Side-chain changes in a minibinder against a bacterial ABM domain-containing protein

The starting design is a 69-residue minibinder that sets its first helix and third strand against a bacterial ABM domain-containing protein. All structures and outcomes here reflect a computed view of the interface rather than laboratory measurement.

Target sequence: MADSGVYVFERVQGPGRTSREVHDATRSTVQSELDACGGHLWGEFNGLFGVGSNERFVVSWVPEDALEGTSLMWSSAPDIAVLERHVLVPTVRPSSPQPLSEPGLYVFRFFVVDNVSVDEVTRLSQEAWTTFEATSDYRAEPKALFCQADRDAERGVMLLVTWYDGFGSWETSRQPAPAARENFLRRHELTHGTIAYATRLVIGEP

Starting design: NEDEEFYKTIFELLYDFLGDKELAEQLIKIAKSLGDGETRSLEHDGWKFTVSYSAKKNTYYINIKRADD

The predicted pose of the binder on its target:
Amino acid sequence: MADSGVYVFERVQGPGRTSREVHDATRSTVQSELDACGGHLWGEFNGLFGVGSNERFVVSWVPEDALEGTSLMWSSAPDIAVLERHVLVPTVRPSSPQPLSEPGLYVFRFFVVDNVSVDEVTRLSQEAWTTFEATSDYRAEPKALFCQADRDAERGVMLLVTWYDGFGSWETSRQPAPAARENFLRRHELTHGTIAYATRLVIGEP
Amino acid sequence: NEDEEFYKTIFELLYDFLGDKELAEQLIKIAKSLGDGETRSLEHDGWKFTVSYSAKKNTYYINIKRADD
């Protein structure tokens, strides 16, 4: 397959009051490390809700054999802290590791699930998307549903990344069509906890 | 200065996201009023916005949820 690699999600905090230092390190040091190992940024995200003012989400794709080196990508950027890190693989989306490029709101939703439930969470989500995406009431697209690369433990993390054209669409999507809503409720029953963050994809300038 | 640039940056992100200049201005006013560990909220169009500050982390957080909670 063309995507024989993994995704690395990192919640990263800079030393200042803003996230400028995170952005600078991402587009210099981290970019260089990724280029050197054949990986690339999948996306860098400014936090809007739930993410601190000096934090960003940084998601990278790397070949599997480069994964071990990624734990040190931030080591030459002093005073940058990695607050949270997940090594992820896609379930049904994305189908390729092409970097995100569409401007808009990206909602990161983390699920804590029993790892045996990953397939059912995936099935419920994929089924719901047939109506969730088809409506004319809002514009939204699930860009990714990830699970942990290592599923040996009883519990693990899944990550859903959904694009919206803006807050209005996100607000309206909270009342999806009944069939999608039913599946989202059943999915929720399979989780031990969920948390969502609203972000914007960084395009060019910080 | 750095304080003004910080709040301008956050304002621009909020305004771009929310499409509501007055709401973004109100959230910034709240952020400016917070001391360490303090939390303040406002409600707008059925949503509750909660702003908090942590001096230890040197960070502001804004959270949003439905106001009927």
């Amino acid at each position: 397959m063309a995507d024989s690699g993994v995704y690395v999600f990192e919640r990263v905090q800079g030393p200042g009051r803003t996230s400028r230092e995170v952005h600078d390190a991402t587009r210099s040091t981290v970019q260089s490390e990724l280029d050197a190992c054949g990986g690339h940024l999948w996306g860098e995200f400014n936090g809007l809700f739930g993410v601190g003012s000096n934090e960003r989400f940084v998601v990278s794709w790397v070949p599997e054999d480069a994964l071990e080196g990624t734990s040190l990508m931030w080591s030459s950027a002093p005073d940058i802290a990695v607050l949270e890190r997940h090594v992820l693989v896609p379930t049904v989306r994305p189908s390729s590791p092409q970097p995100l490029s569409e401007p808009g709101l990206y909602v990161f939703r983390f699920f804590v699930v029993d790892n045996v439930s990953v397939d059912e969470v995936t099935r419920l989500s994929q089924e719901a998307w047939t109506t969730f995406e088809a409506t004319s009431d809002y514009r939204a697209e699930p860009k990714a549903l990830f699970c942990q690369a290592d599923r040996d433990a009883e519990r693990g993390v899944m990550l859903l990344v959904t694009w919206y054209d803006g807050f209005g669409s996100w607000e309206t999507s909270r009342q999806p069509a009944p069939a999608a809503r039913e599946n989202f409720l059943r999915r929720h029953e399979l989780t031990h906890g969920t948390i969502a963050y609203a972000t914007r994809l960084v395009i060019g300038e910080p | 200065n750095e304080d003004e640039e910080f709040y301008k940056t956050i304002f621009e992100l909020l305004y771009d996201f929310l499409g509501d200049k007055e709401l973004a201005e109100q959230l910034i006013k709240i952020a400016k009023s917070l001391g360490d560990g303090e939390t303040r909220s406002l409600e707008h169009d059925g949503w509750k916005f909660t702003v908090s500050y942590s001096a230890k982390k040197n960070t502001y957080y804004i959270n949003i949820k439905r106001a009927d909670d």

The binder's third strand pairs through its backbone with a target loop at Gly50 and Ser53. The helix spans from target Arg17, which forms a salt bridge with binder Asp3, to a hydrophobic patch around target Leu48, Phe49 and Phe167. Each step modifies the current lead, the best design so far.

Carrying the change of asparagine 58 to glutamine, the binder is predicted to bind less well than the starting design. Asn58 hydrogen-bonds to the backbone of target Gly16 and rests against Arg17. Gln58 keeps only its backbone bond to target Asn54, suggesting that the extra methylene puts the amide out of position.

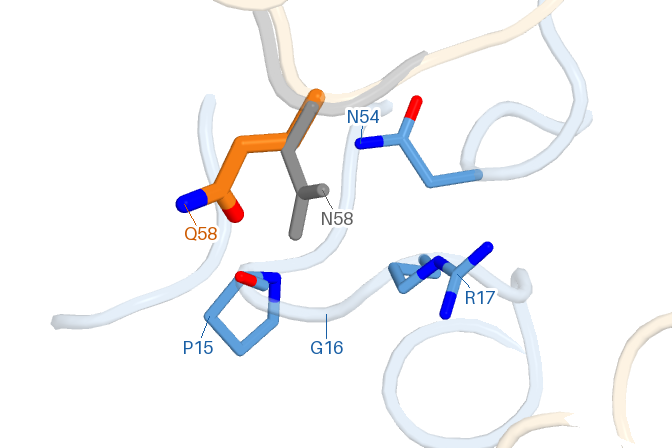
Asparagine 58 to glutamine near target Gly16, Arg17 and Asn54, with the old side chain gray, the new one orange and target residues blue. In every panel, a dashed line is a polar contact in that particular model; the description keeps to bonds found in a majority of the models.

The model suggests that changing tryptophan 47 to lysine and asparagine 58 to tyrosine leaves affinity lower than before. Lys47 still meets target Phe167 and Glu171, exchanging a hydrogen bond to the glutamate for a salt bridge. Tyr58 lies against target Gly16 and Arg17 but lacks the bond to Gly16. Either change could be responsible.

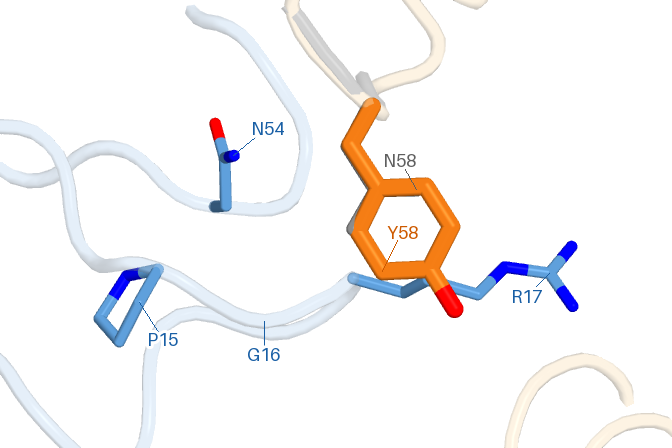
Asparagine 58 to tyrosine, with target Gly16, Arg17 and Asn54.

As a result of changing aspartate 3 to glutamate, phenylalanine 17 to tyrosine and tyrosine 61 to phenylalanine, predicted affinity falls. Glu3 loses the salt bridge to target Arg17, Tyr17 leaves most of the hydrophobic patch, and Phe61 has no hydroxyl for target Glu55. The costs cannot be separated.

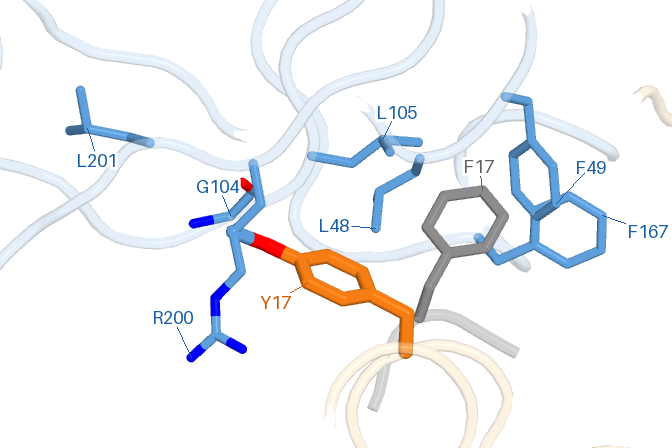
Phenylalanine 17 to tyrosine, with target Leu48, Phe49, Phe167 and Arg200.

With phenylalanine 6 changed to valine, the binder is greatly improved in predicted binding and becomes the current lead. Val6 retains contact with target Arg17 and Thr18 while giving up Ser53. Further along the helix, binder Ile10, Leu13 and Asp16 gain packing against target Ser53, Asn46 and Arg200, respectively. Removing the bulky ring probably lets the helix settle more snugly.

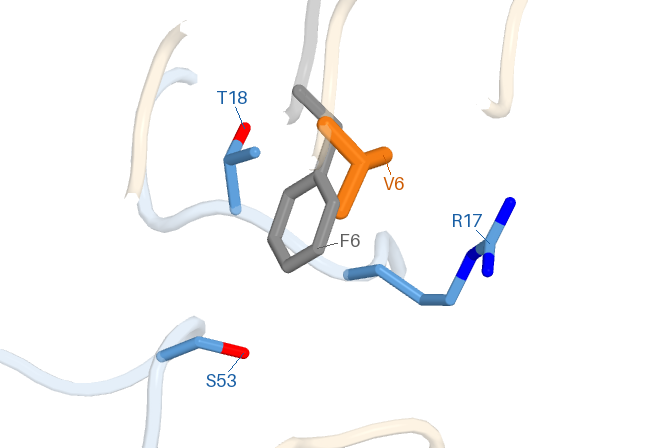
Phenylalanine 6 to valine, with target Arg17, Thr18 and Ser53.

The model indicates that changing valine 6 to isoleucine lowers affinity, so valine stays. Both side chains touch target Arg17 and Thr18, and the contacts do not explain the difference. Since valine also outperforms phenylalanine, space here may be limited.

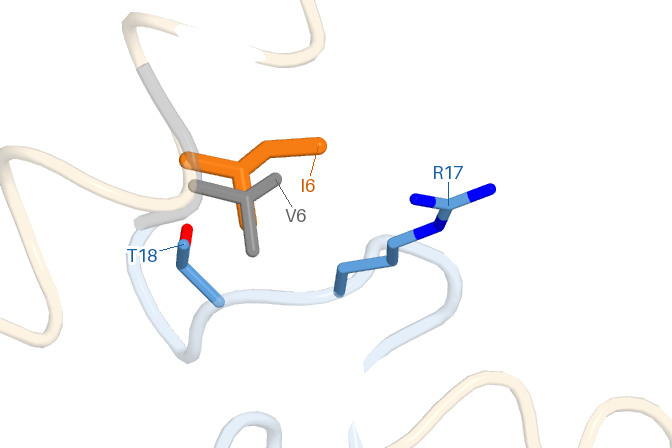
Valine 6 to isoleucine, with target Arg17 and Thr18.

On changing glutamate 5 to arginine and threonine 59 to alanine, computed affinity is gained, and both changes are carried forward. Binder position 5 makes no stable target contact before or after. Thr59 hydrogen-bonds to target Ser53 and Asn54, whereas Ala59 only grazes that loop. The contacts offer no clear reason for the gain, though a smaller side chain or the altered charge might help.

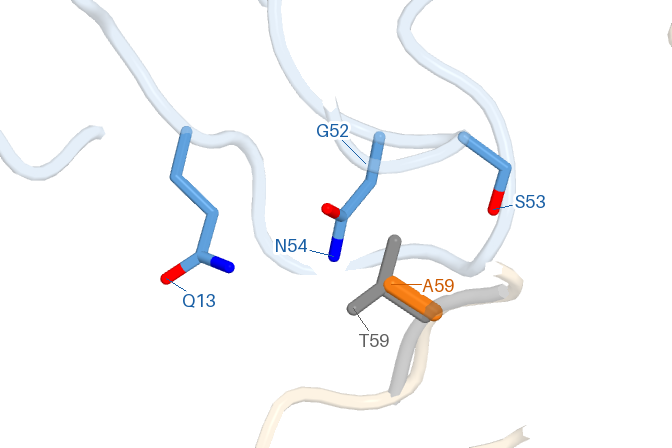
Threonine 59 to alanine, with target Gly52, Ser53 and Asn54.

Carrying aspartate 16 to alanine, phenylalanine 17 to serine and lysine 57 to arginine, the binder improves in modelled binding and becomes the current lead. Ala16 replaces the salt bridge to target Arg200 with a backbone hydrogen bond. Ser17 touches only Leu48 of the target's hydrophobic patch, and Arg57 preserves the backbone bond to target Asn54. These reduced contacts do not explain the improvement, but the ring and salt bridge appear dispensable in this combination.

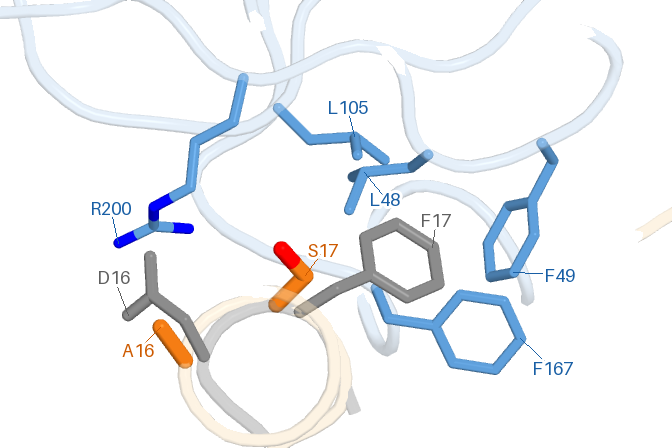
Phenylalanine 17 to serine and aspartate 16 to alanine, with target Leu48, Phe49, Phe167 and Arg200.

The model suggests that changing aspartate 3 to methionine and alanine 59 to isoleucine leaves affinity much lower. Met3 touches target Arg17 but cannot pair with its charge. Ile59 presses against target Gly52 and Asn54, while neighbouring binder Asn58 loses its backbone bond to Asn54. Both the missing salt bridge and crowding at the loop are plausible causes.

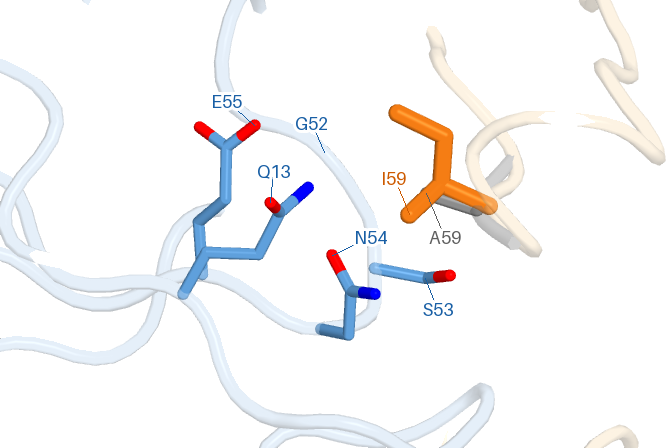
Alanine 59 to isoleucine, with target Gly52, Ser53 and Asn54.

After changing tyrosine 53 to tryptophan and isoleucine 64 to proline, predicted affinity is about the same, and the current lead stands. Binder Trp53 makes fuller contact with target Arg17, while Pro64 retains target Phe49 and Phe167 but loses Trp170. The effects may cancel, or both may be small.

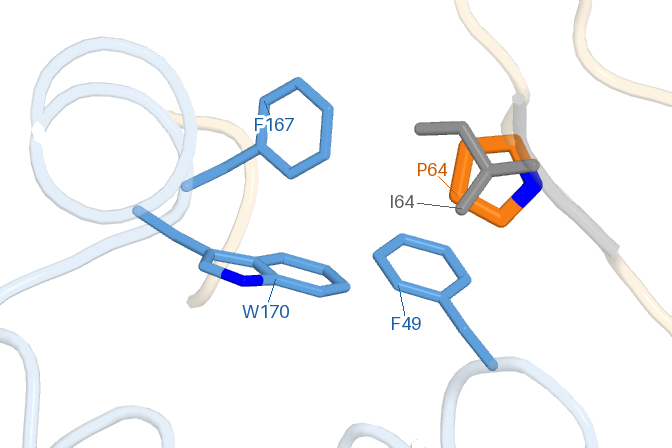
Isoleucine 64 to proline, with target Phe49, Phe167 and Trp170.

With leucine 13 changed to asparagine, the binder is impaired in predicted binding relative to the current lead. Leu13 sits against target Asn46, Leu48 and Arg200, which Asn13 merely brushes. The amide seems to sacrifice hydrophobic packing without finding hydrogen bonds in return.

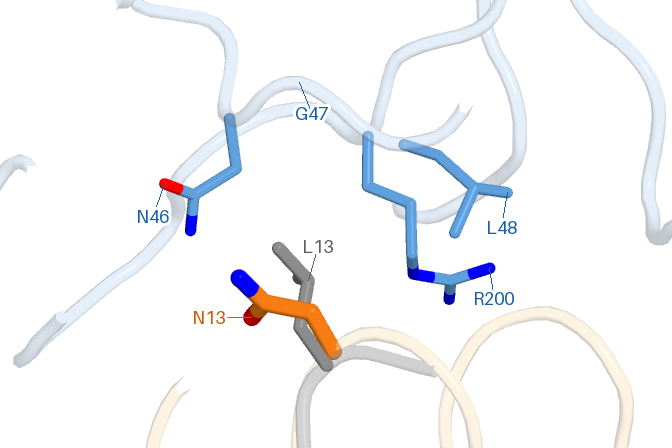
Leucine 13 to asparagine, with target Asn46, Gly47, Leu48 and Arg200.

The model suggests that changing threonine 9 to glutamate together with leucine 13 to asparagine raises affinity, and this pair enters the current lead. Where Thr9 simply touches target Thr18, Glu9 adds a hydrogen bond to it and a salt bridge to target Arg20. Asn13 now hydrogen-bonds to target Asn46, Arg200 and the Gly47 backbone. Only Glu9 distinguishes this design from the preceding one, so it may anchor the helix where the asparagine can reach its partners.

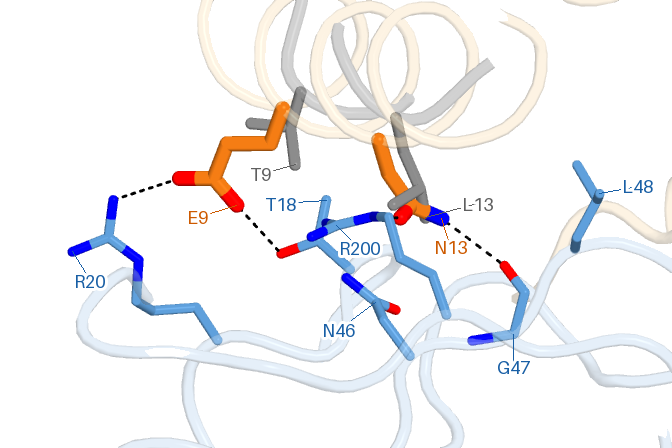
Leucine 13 to asparagine and threonine 9 to glutamate, with target Thr18, Arg20, Asn46 and Arg200.

As a result of changing tyrosine 60 to glutamate, much predicted affinity is lost. Glu60 keeps the contacts with target Ser53 and even adds a salt bridge to Arg17, but binder Asn13 and Ala16 lose contacts with target Arg200. The tyrosine may help position the helix in a way that a flexible, charged side chain cannot.

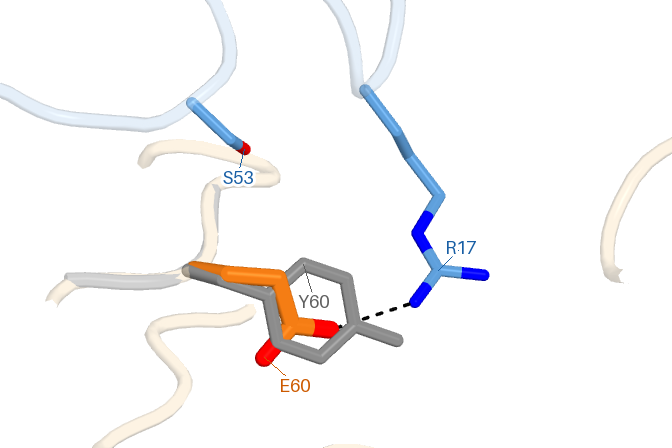
Tyrosine 60 to glutamate, with target Arg17 and Ser53.

Carrying leucine 18 to methionine and asparagine 58 to threonine, the binder is expected to bind more weakly than the current lead. Met18 keeps target Phe167 but shifts from target Leu48 to Phe49. Thr58 lies against target Gly16 and Arg17 without the hydrogen bond that Asn58 now makes to the target Pro15 backbone. Neither change is tested alone.

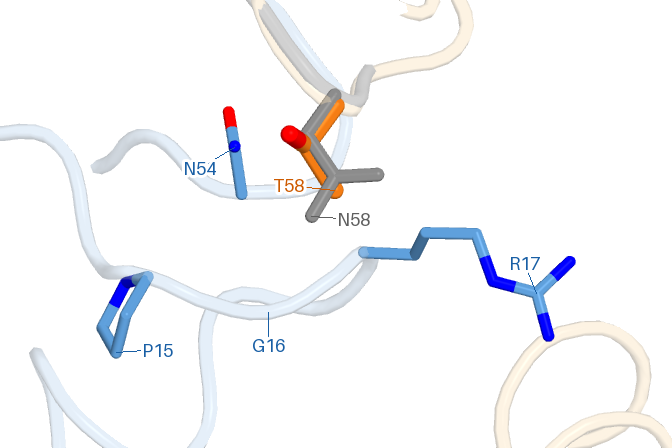
Asparagine 58 to threonine, with target Pro15, Gly16 and Arg17.

According to the model, changing leucine 18 to valine, asparagine 58 to aspartate and isoleucine 62 to glutamine leaves affinity far lower. Val18 no longer reaches target Leu48. Asp58 gains a salt bridge to target Arg17 but cannot donate a hydrogen bond to Pro15. Gln62 preserves the strand pairing yet places a polar amide against target Phe49. Any of these could contribute.

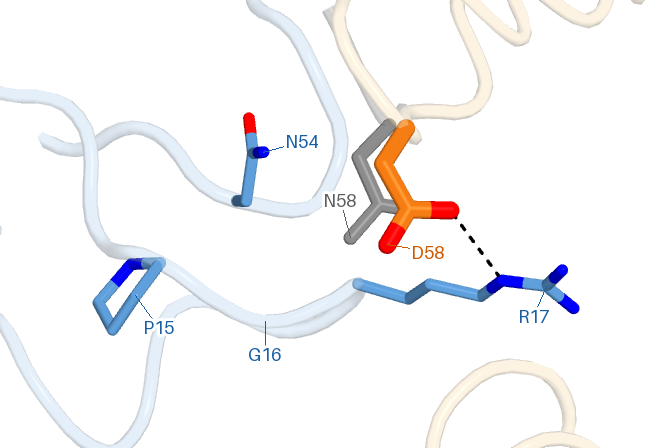
Asparagine 58 to aspartate, with target Pro15, Gly16 and Arg17.

On changing glutamate 9 to asparagine, asparagine 13 to leucine and tyrosine 60 to phenylalanine, computed affinity drops sharply. Asn9 loses target Thr18 and Arg20, and Leu13 touches target Asn46 without the asparagine's hydrogen bonds. Phe60 retains the contacts with target Ser53. The helix's lost polar network is the likelier cause, although the missing hydroxyl could also matter.

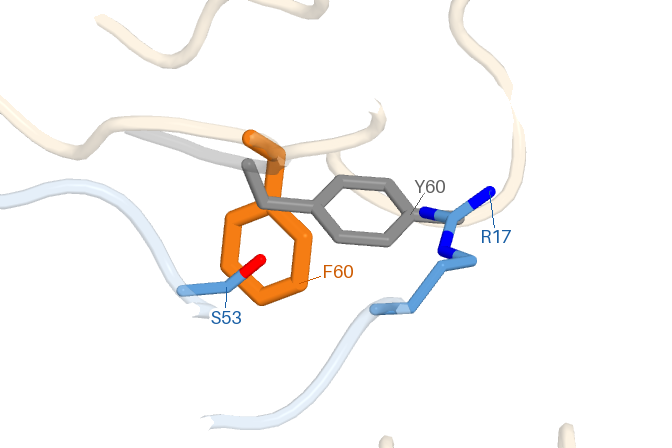
Tyrosine 60 to phenylalanine, with target Arg17 and Ser53.

With asparagine 13 changed to tyrosine and alanine 59 to valine, the binder is weaker in modelled binding. Tyr13 packs broadly and bonds to the backbone of target Asn46 and Gly47, but the hydrogen bond to Arg200 disappears. Val59 adds contact with target Asn54, while binder Glu9 loses its bond to target Thr18. Extra bulk at either site may displace nearby contacts.

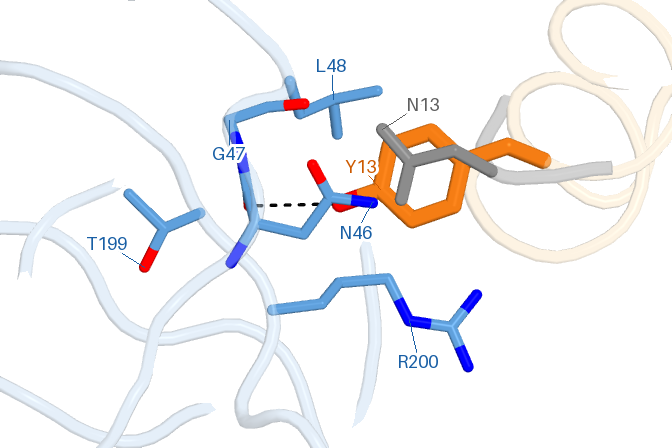
Asparagine 13 to tyrosine, with target Asn46, Gly47, Leu48 and Arg200.

The model suggests that changing leucine 18 to lysine leaves affinity much lower than before. Lys18 keeps target Phe167 but loses Leu48, and binder Glu9 parts from target Thr18 and Arg20. A charge beside the hydrophobic patch probably shifts the helix, with effects several turns away.

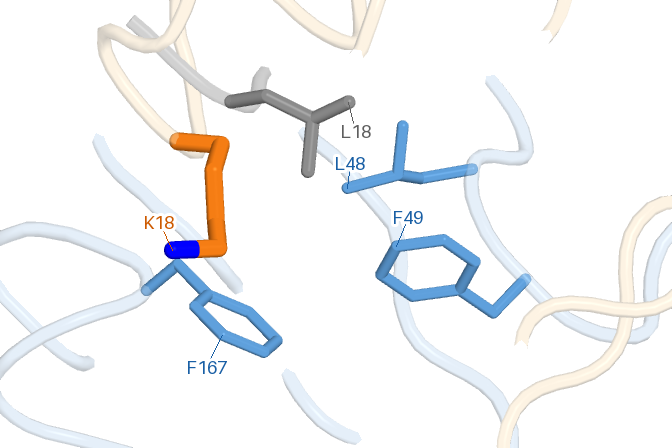
Leucine 18 to lysine, with target Leu48, Phe49 and Phe167.

The best design overall comes from the step that pairs Glu9 with Asn13, and it also carries Arg5, Val6, Ala16, Ser17, Arg57 and Ala59. It is predicted to bind far better than the starting design, and its interface is modelled with confidence.

Final design: NEDERVYKEIFENLYASLGDKELAEQLIKIAKSLGDGETRSLEHDGWKFTVSYSAKRNAYYINIKRADD

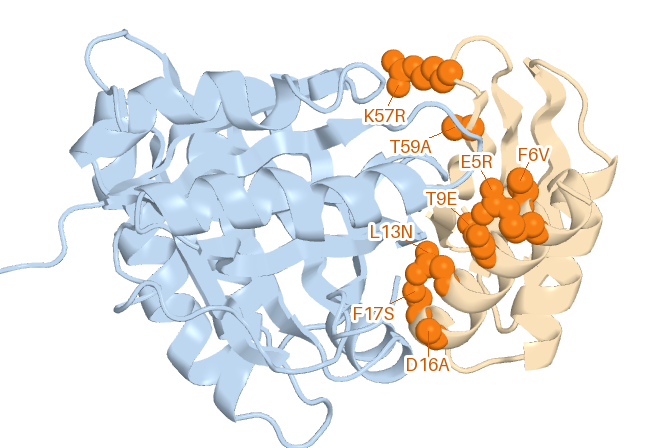
The final complex, with the target pale blue, the binder pale orange and side chains that differ from the start as orange spheres.

On the binder's helix, the predictions favor Asp3 and Glu9 as acidic partners for target Arg17 and Arg20, with a compact valine at position 6. Asn13 suits target Asn46, Gly47 and Arg200 when Glu9 accompanies it. Small residues serve at binder positions 16 and 17, although they are introduced only as part of a group, and leucine is preferred at position 18 against target Leu48 and Phe167.

On the third strand, the favored design keeps backbone pairing through Tyr60 and Ile62, uses Asn58 as a hydrogen-bond donor to the target backbone, and has a small alanine at position 59. Binder Phe49, Ile62 and Ile64 cover target Phe49, while binder Trp47 and Tyr61 hydrogen-bond to target Glu171 and Glu55, though no step isolates these contributions. The predictions disfavor extra bulk at binder position 6 and probably 59, replacement of Asn58, lysine at 18 and glutamate at 60. A new salt bridge alone does not ensure better predicted binding, especially when the helix loses its other contacts.